Engineer: The target is the RNase III domain-containing protein from Talaromyces stipitatus.

Target sequence: MDCNSVEGIIGYTFNDRELLAKALHQTQNKRLALLGDKVVALVLIDSWYQTGTSCSAGSSLLQHSASNEAMAHQEDKTHLKDTVCLNSHQAQSIHGLATNFEAVVGAVWIDCGKDLQTLEKVIRQLYTY

Starting antibody Fv, VH then VL: VH: QVQLKQSDAELVKPGASVKISCKASGYTFTNPAIHWVKQKPEQGLDWIGYINLDNGRTKYNEKFKDKVTLTADKSSSTASMHLNSLTSEDSAVYFCKRLGGLNDYWGQGTTLTVSS VL: DILMTQSHKFMSTSVGDRVSITCKASQDVYSYVAWYQQKPGRSPKVLIYSASSRLTGVPDRFTGSGSGTDFTLTISNVQSEDLTDYFCQQNLKTPETFGVGTKLELK

Predicted complex (target, then binder):
Amino acid sequence: MDCNSVEGIIGYTFNDRELLAKALHQTQNKRLALLGDKVVALVLIDSWYQTGTSCSAGSSLLQHSASNEAMAHQEDKTHLKDTVCLNSHQAQSIHGLATNFEAVVGAVWIDCGKDLQTLEKVIRQLYTY
Amino acid sequence: QVQLKQSDAELVKPGASVKISCKASGYTFTNPAIHWVKQKPEQGLDWIGYINLDNGRTKYNEKFKDKVTLTADKSSSTASMHLNSLTSEDSAVYFCKRLGGLNDYWGQGTTLTVSS
Amino acid sequence: DILMTQSHKFMSTSVGDRVSITCKASQDVYSYVAWYQQKPGRSPKVLIYSASSRLTGVPDRFTGSGSGTDFTLTISNVQSEDLTDYFCQQNLKTPETFGVGTKLELK
């Protein structure tokens, strides 16, 4: 739960550190996670549109890449879970891990002023880390 | 490996200006921001601000906004800190640092001495 | 700005002892506190992040504790190489701020 560590992991420097702190605090991060869920979907579909592939390919991308399981895997791989103060039950659940990933994305969306290029970079770093 | 190499120590006269540089090298996927920190023995550490090496965006501690200007040269991965109108209060060791996940990476420090 | 106060500028100890260095924040910083070690002529080095999490490679004798406004770095079984400077840092709010440090020295 160190804001410096998270900024290093995701490659983004917050203007409002308290917004990041809120995303990392389980009892306060659900609204950010809801927002972040849709931002992840938007970034993924925006990238898919440029490929020219079928709508079923785009829908499959969302089902596979934006699932709670996929986001929990990326949080695990990036060690983001190690920087978050969670109770042990929430930390171990796939839903709890995906919520932290989404909450951080939601926080970046607000903090950067809804800049899609910034979000694409952050999400790419989280998925390729 | 992330590595930060700072310019050599400076001895300067009051009223002058100085530039302290910080060259970053290393592996990708690090945060592109270079942070600057001032250290005086009796006063501890002060965060000065940062500059993003990729896009040049800056943020300054209000305490330093009229003293310091941060610039970046993306092609050489070098951040520079410009200090103007030097006084003895500016004598300090200046560090650059970069966030690398759980750890952070610090330059070796640059000692600035403003002779009174 | 959030003021980080280390009440002791100097602390005397002996090799093998247990020492605790304290740090108080002027407002609630939750657990967003790091502890740094700095040897003379060297750059600062992180020991503890998130108040109590030890960075990989930091000896087990270094333990961080606390939350809210009161934080402690405890060094058990002090070694001669531990006789140097320690300071806390909050990284909740910009500007991040540091304690002025505590110098640990031989009794």

Analyst: Nobody has measured binding here; the structures and the effects of each change all come from a computer model's predictions.

Engineer: Counting residues sequentially along each chain, does VL Tyr49Phe, in the framework, make the antibody bind the target better?

Analyst: No, it is predicted to bind worse, so the template stays as it is. Tyr49 only grazes target Asp2 and Ser5, while Phe49 settles against Asp2. That local gain comes with losses elsewhere: the VH Asp54 salt bridge to target Lys121 and the VH Gly101 backbone hydrogen bond to target Ser5. The substitution removes just a hydroxyl, so that polar group may matter here.

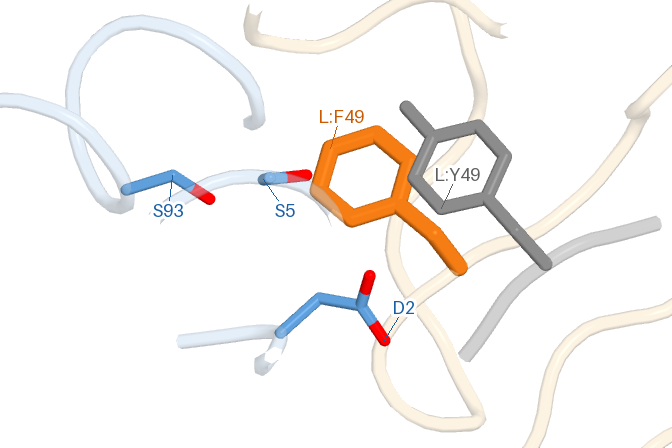
VL Tyr49Phe near target Asp2 and Ser5, with the old side chain in gray, the new one in orange and the target's residues in blue. Here and below, any dashes link polar atoms that lie close in one sampled model; the text goes by what most predictions agree on, which may be fewer bonds.

Engineer: Is VH Leu99Phe, in CDR-H3, likely to hurt the interaction with the target?

Analyst: Yes, the model expects it to hurt, and Leu99 is kept. Leu99 packs against target Asn4. The model finds no reliable placement for Phe99, so its contacts can't be read. A plausible reason is size: the aromatic ring is bulkier than leucine and may not fit the same space.

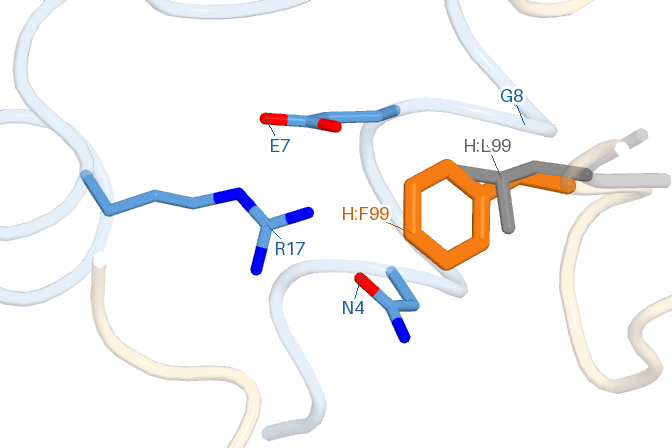
VH Leu99Phe, laid onto the earlier design's pose, near target Asn4, Glu7, Gly8 and Arg17.

Engineer: Does the VH Ala33Gly mutant, changed in CDR-H1, bind the target less well than the template?

Analyst: Yes, much less well by prediction, and the template is unchanged. Ala33 makes only slight contact with target Thr13, and the glycine mutant has no dependable pose. So small a contact doesn't explain so large a drop. Glycine is more flexible than alanine, which may loosen the loop, but that is a guess.

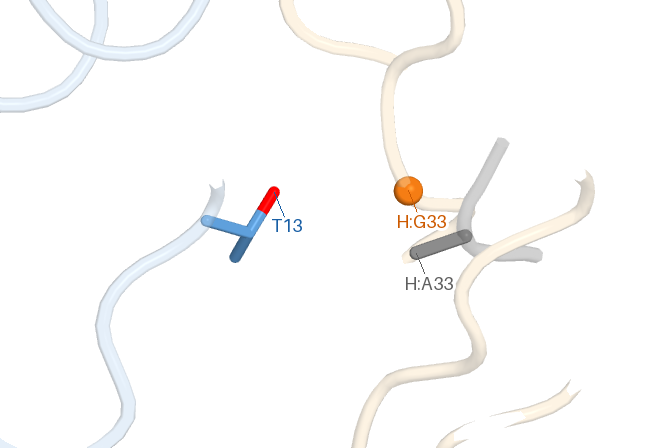
VH Ala33Gly near target Thr13.

Engineer: Does VL Tyr32Arg, in CDR-L1, make the antibody bind the target better?

Analyst: No, predicted binding gets far worse, and Tyr32 remains. Tyr32 lies against target Asp2, Cys3 and Ala21, and its side chain hydrogen-bonds to the backbone of Ala21. Arg32 can't be placed with confidence. Arginine brings a positive charge but no aromatic ring, and losing the ring is a likely part of the problem.

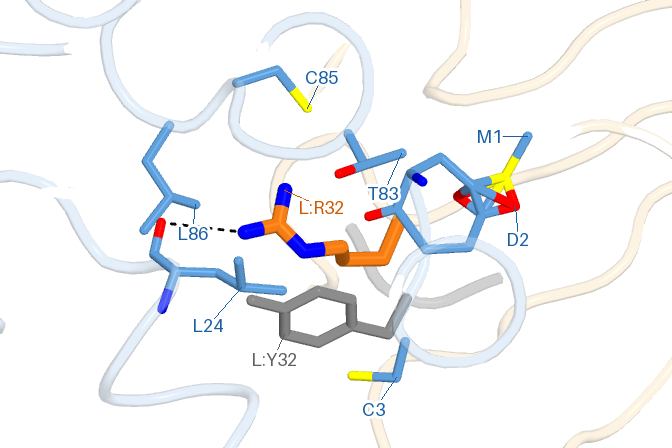
VL Tyr32Arg near target Met1, Asp2, Cys3 and Leu24.

Engineer: Is VH Leu99Ser, back in CDR-H3, likely to hurt the interaction with the target?

Analyst: Yes, severely, according to the model, so Leu99 stays. The leucine's packing on target Asn4 has no trustworthy replacement in the serine mutant. Serine is small and polar, so it probably can't fill the space that leucine does. Phe99 also does worse, though by less.

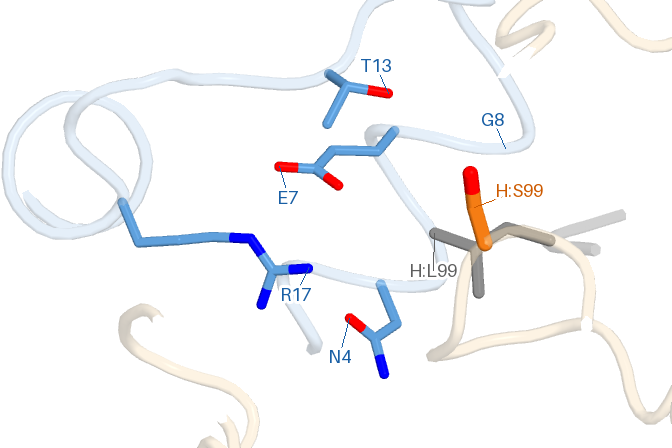
VH Leu99Ser, laid onto the earlier design's pose, near target Asn4, Glu7, Gly8, Thr13 and Arg17.

Engineer: Does the VL Leu92Ala mutant, changed in CDR-L3, bind the target less well than the template?

Analyst: Yes, far less well by prediction, and the template keeps Leu92. That leucine touches target Arg17, Glu18 and Ala21 only lightly, and the model gives no clear position for Ala92. Alanine leaves much less apolar bulk, which may matter, but such light contacts don't account for the size of the loss.

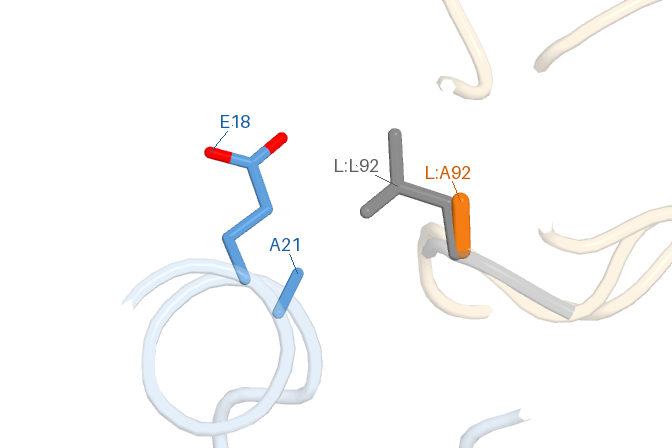
VL Leu92Ala, laid onto the earlier design's pose, near target Glu18 and Ala21.

Engineer: Does VL Tyr49Leu, at the framework position seen earlier, make the antibody bind the target better?

Analyst: No, the prediction is worse binding, and Tyr49 holds its place. The tyrosine's slight contacts with target Asp2 and Ser5 give way to a leucine the model can't position firmly. Leucine lacks the hydroxyl, as phenylalanine does, and both are predicted to bind worse. That fits a useful role for the polar group, without proving it.

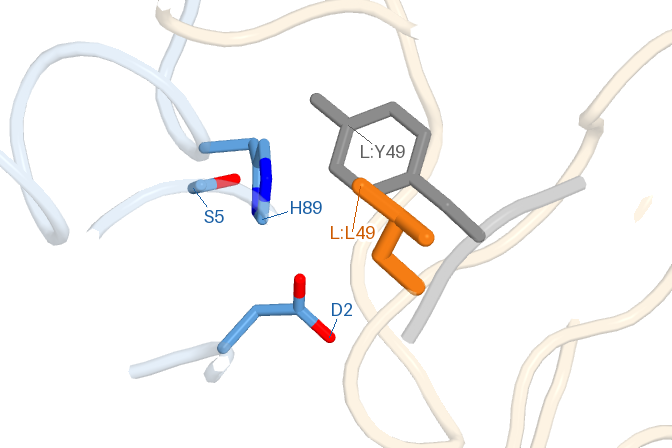
VL Tyr49Leu near target Asp2, Ser5 and His89.

Engineer: Is VH Arg57Gly, in CDR-H2, likely to hurt the interaction with the target?

Analyst: No, predicted binding stays about the same. With no gain to carry forward, the template keeps Arg57. The arginine only brushes target Asn15, and Gly57 has no lasting contact, so little is given up locally. The VH Gly101 backbone hydrogen bond to target Ser5 also disappears, as it does with VL Tyr49Phe, so losing that bond need not be costly by itself.

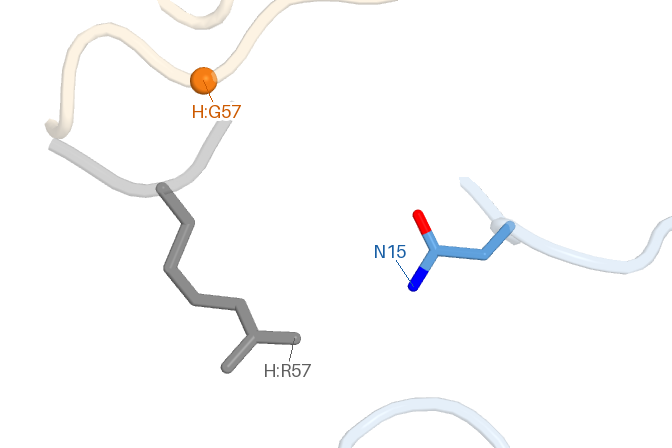
VH Arg57Gly near target Asn15.

Engineer: Does the VH Pro32Tyr mutant, changed in CDR-H1, bind the target less well than the template?

Analyst: Yes, the model puts it far behind, and Pro32 is retained. Pro32 sits close to target Gly11 and Lys121 but makes only weak contact, and Tyr32 has no convincing pose. Tyrosine is much larger than proline, so crowding is a reasonable suspicion.

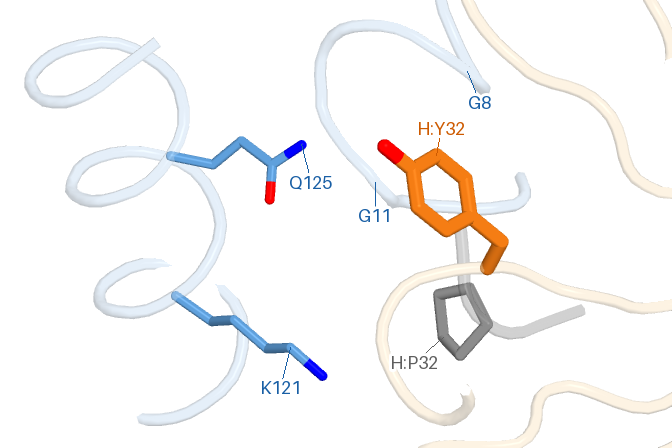
VH Pro32Tyr, laid onto the earlier design's pose, near target Gly8, Gly11, Lys121 and Gln125.

Engineer: Does VH Lys59Gln, in CDR-H2, make the antibody bind the target better?

Analyst: No, it is expected to bind worse, so Lys59 stays. The lysine side chain hydrogen-bonds to the backbone of target Asn15. Glutamine could hydrogen-bond in principle, but the model shows no reliable contact for it. Being shorter and uncharged, it may be unable to stand in for lysine.

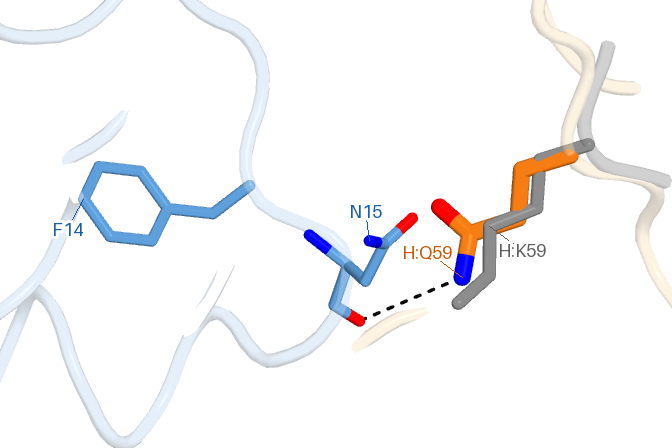
VH Lys59Gln near target Phe14 and Asn15.

Engineer: Is VL Asn91Met, in CDR-L3, likely to hurt the interaction with the target?

Analyst: Yes, badly, by prediction, and Asn91 is kept. Its side chain hydrogen-bonds to target Asp2 and packs on target Asn4, while its backbone hydrogen-bonds to target Arg17. No secure pose emerges for Met91. Methionine's side chain is apolar and poorly suited to replacing asparagine's hydrogen bond, which probably contributes to the loss.

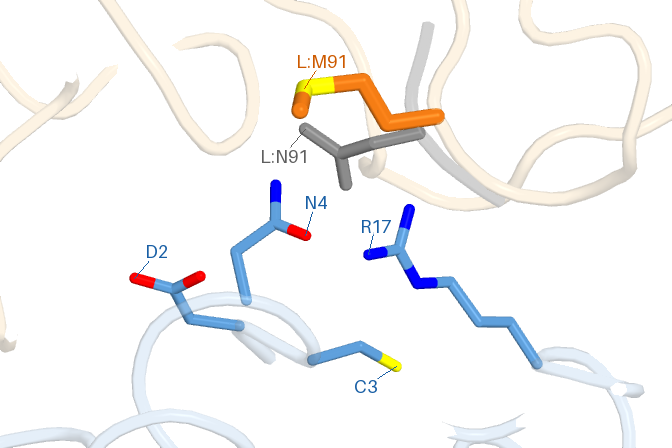
VL Asn91Met near target Asp2, Cys3, Asn4 and Arg17.

Engineer: Does the VH Leu99Gln mutant, changed in CDR-H3, bind the target less well than the template?

Analyst: Yes, far less well in the model, and Leu99 survives again. Its packing on target Asn4 is not clearly replaced, since Gln99 lacks a confident placement. Glutamine has reasonable bulk but is polar, so an apolar side chain seems to matter here as well as size.

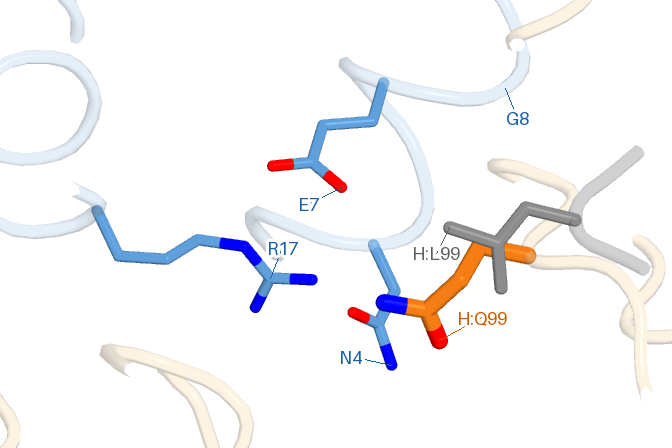
VH Leu99Gln, laid onto the earlier design's pose, near target Asn4, Glu7, Gly8 and Arg17.

Engineer: Does VH Asn52Asp, in CDR-H2, make the antibody bind the target better?

Analyst: Yes, predicted binding goes up, and Asp52 joins the template. Neither Asn52 nor Asp52 holds a steady contact with the target, so any benefit is indirect. Elsewhere, VH Arg57 gains a hydrogen bond to target Asn15 as Lys59 loses its own, the VH Gly101 backbone bond moves from target Ser5 to Gly8, and the VL Ser50 backbone bonds to target Asp2. The substitution adds a negative charge, but the contacts don't show why that helps.

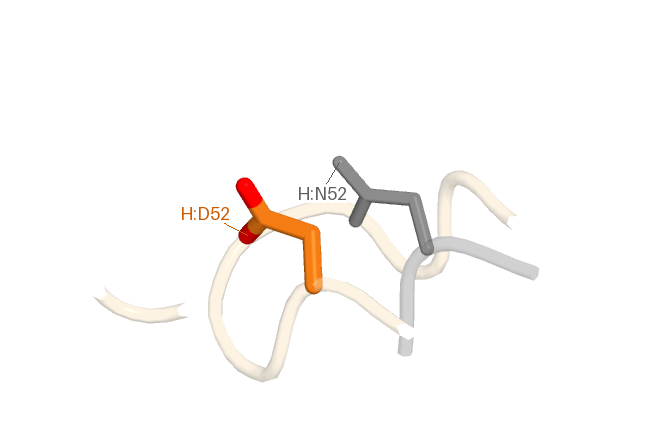
VH Asn52Asp, with no target residue close enough to be drawn.

Engineer: With Asp52 in place, is VL Asn91Gln likely to hurt the interaction with the target?

Analyst: Yes, heavily, the model predicts, and Asn91 stays. In this template its side chain hydrogen-bonds to target Asp2 and to the backbone of Cys3, and packs on Asp2 and Asn4; its backbone bonds to target Arg17. Gln91 keeps only a hydrogen bond to Asn4. VL Tyr49 now packs on Asp2 and VL Glu96 forms a salt bridge with Arg17, yet neither makes up the loss. Glutamine has the same polar group on a longer side chain, so length probably matters.

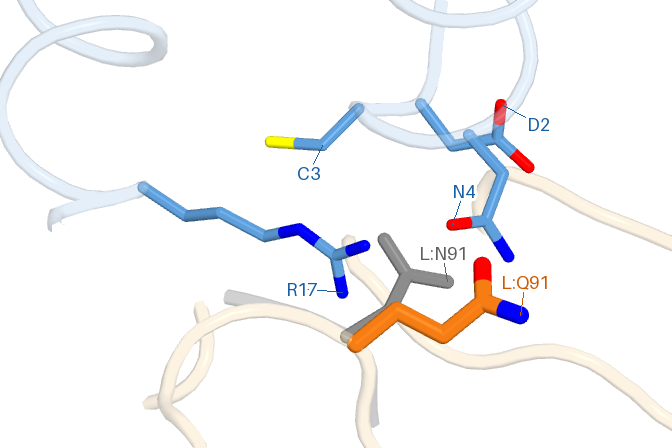
VL Asn91Gln near target Asp2, Cys3, Asn4 and Arg17.

Engineer: Does the VH Leu102Pro mutant, changed in CDR-H3, bind the target less well than the template?

Analyst: No, it is predicted to bind better, so the template now carries Pro102 alongside Asp52. Leu102 lightly touches target Met1, Ser5 and Ile9, whereas Pro102 packs properly on Ile9. The VH Lys59 side chain regains its hydrogen bond to the backbone of Asn15, while the Gly101 backbone bond to Gly8 is lost. Firmer apolar contact with Ile9 is a likely contributor.

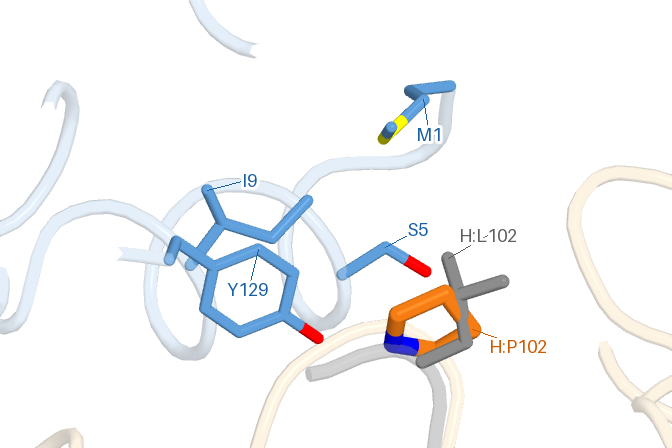
VH Leu102Pro near target Met1, Ser5, Ile9 and Tyr129.

Engineer: On that template, does VL Tyr32His, in CDR-L1, make the antibody bind the target better?

Analyst: Yes, the model predicts better binding, and His32 is carried forward. Tyr32 packs on target Asp2, Cys3, Ala21 and Leu24. His32 keeps the packing on Asp2, and its side chain adds hydrogen bonds to the backbone of Cys3 and to target His25. The VL Asn91 hydrogen bond to Asp2 is lost. Histidine is smaller than tyrosine but still aromatic and polar, which may suit this mixed surface.

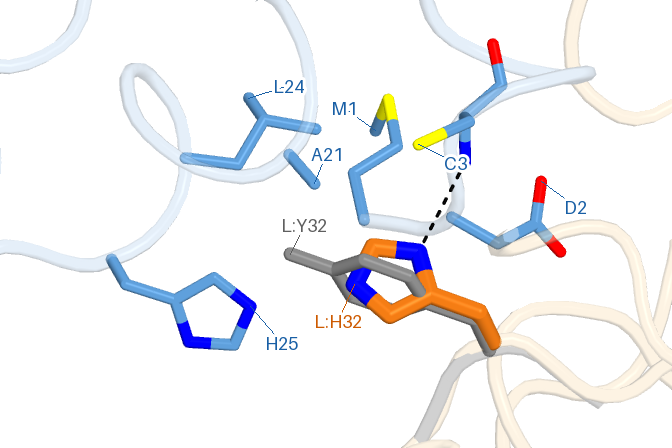
VL Tyr32His near target Met1, Asp2, Cys3, Ala21, Leu24 and His25.

Engineer: Which design is the overall best, and what does this target want from a binder?

Analyst: The best is the starting antibody with VH Asn52Asp, VH Leu102Pro and VL Tyr32His, predicted to bind far better than the start.

Final design, VH then VL: VH: QVQLKQSDAELVKPGASVKISCKASGYTFTNPAIHWVKQKPEQGLDWIGYIDLDNGRTKYNEKFKDKVTLTADKSSSTASMHLNSLTSEDSAVYFCKRLGGPNDYWGQGTTLTVSS VL: DILMTQSHKFMSTSVGDRVSITCKASQDVYSHVAWYQQKPGRSPKVLIYSASSRLTGVPDRFTGSGSGTDFTLTISNVQSEDLTDYFCQQNLKTPETFGVGTKLELK

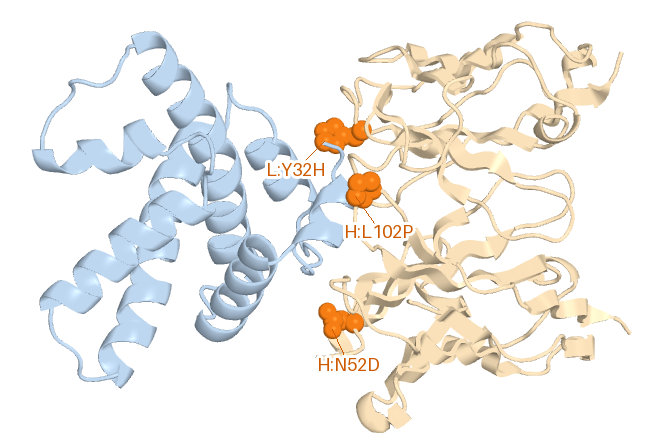
The whole final complex, with the target in pale blue, the binder in pale orange and the side chains that differ from the start as orange spheres.

Analyst: The predictions favor a close match to the target's first residues. At VL 91, keep asparagine: it is compact and polar, and both the longer glutamine and the apolar methionine fare far worse. At VL 32, favor a polar aromatic side chain, histidine over tyrosine, and avoid arginine. At VH 99, keep leucine against Asn4; phenylalanine is worse, and serine and glutamine much worse.

Around these, proline at VH 102 suits Ile9, and lysine at VH 59 reaches the backbone of Asn15. VL Tyr49 is best left alone, since losing its hydroxyl goes with weaker predicted binding. VH Pro32, VH Ala33 and VL Leu92 also tolerate their tested changes badly, though their light contacts don't fully say why. Aspartate at VH 52 is favored for reasons the contacts leave open. Glycine at VH 57 is neutral in the starting antibody, but Arg57 hydrogen-bonds to the backbone of Thr13 in the final model, so that freedom may no longer hold.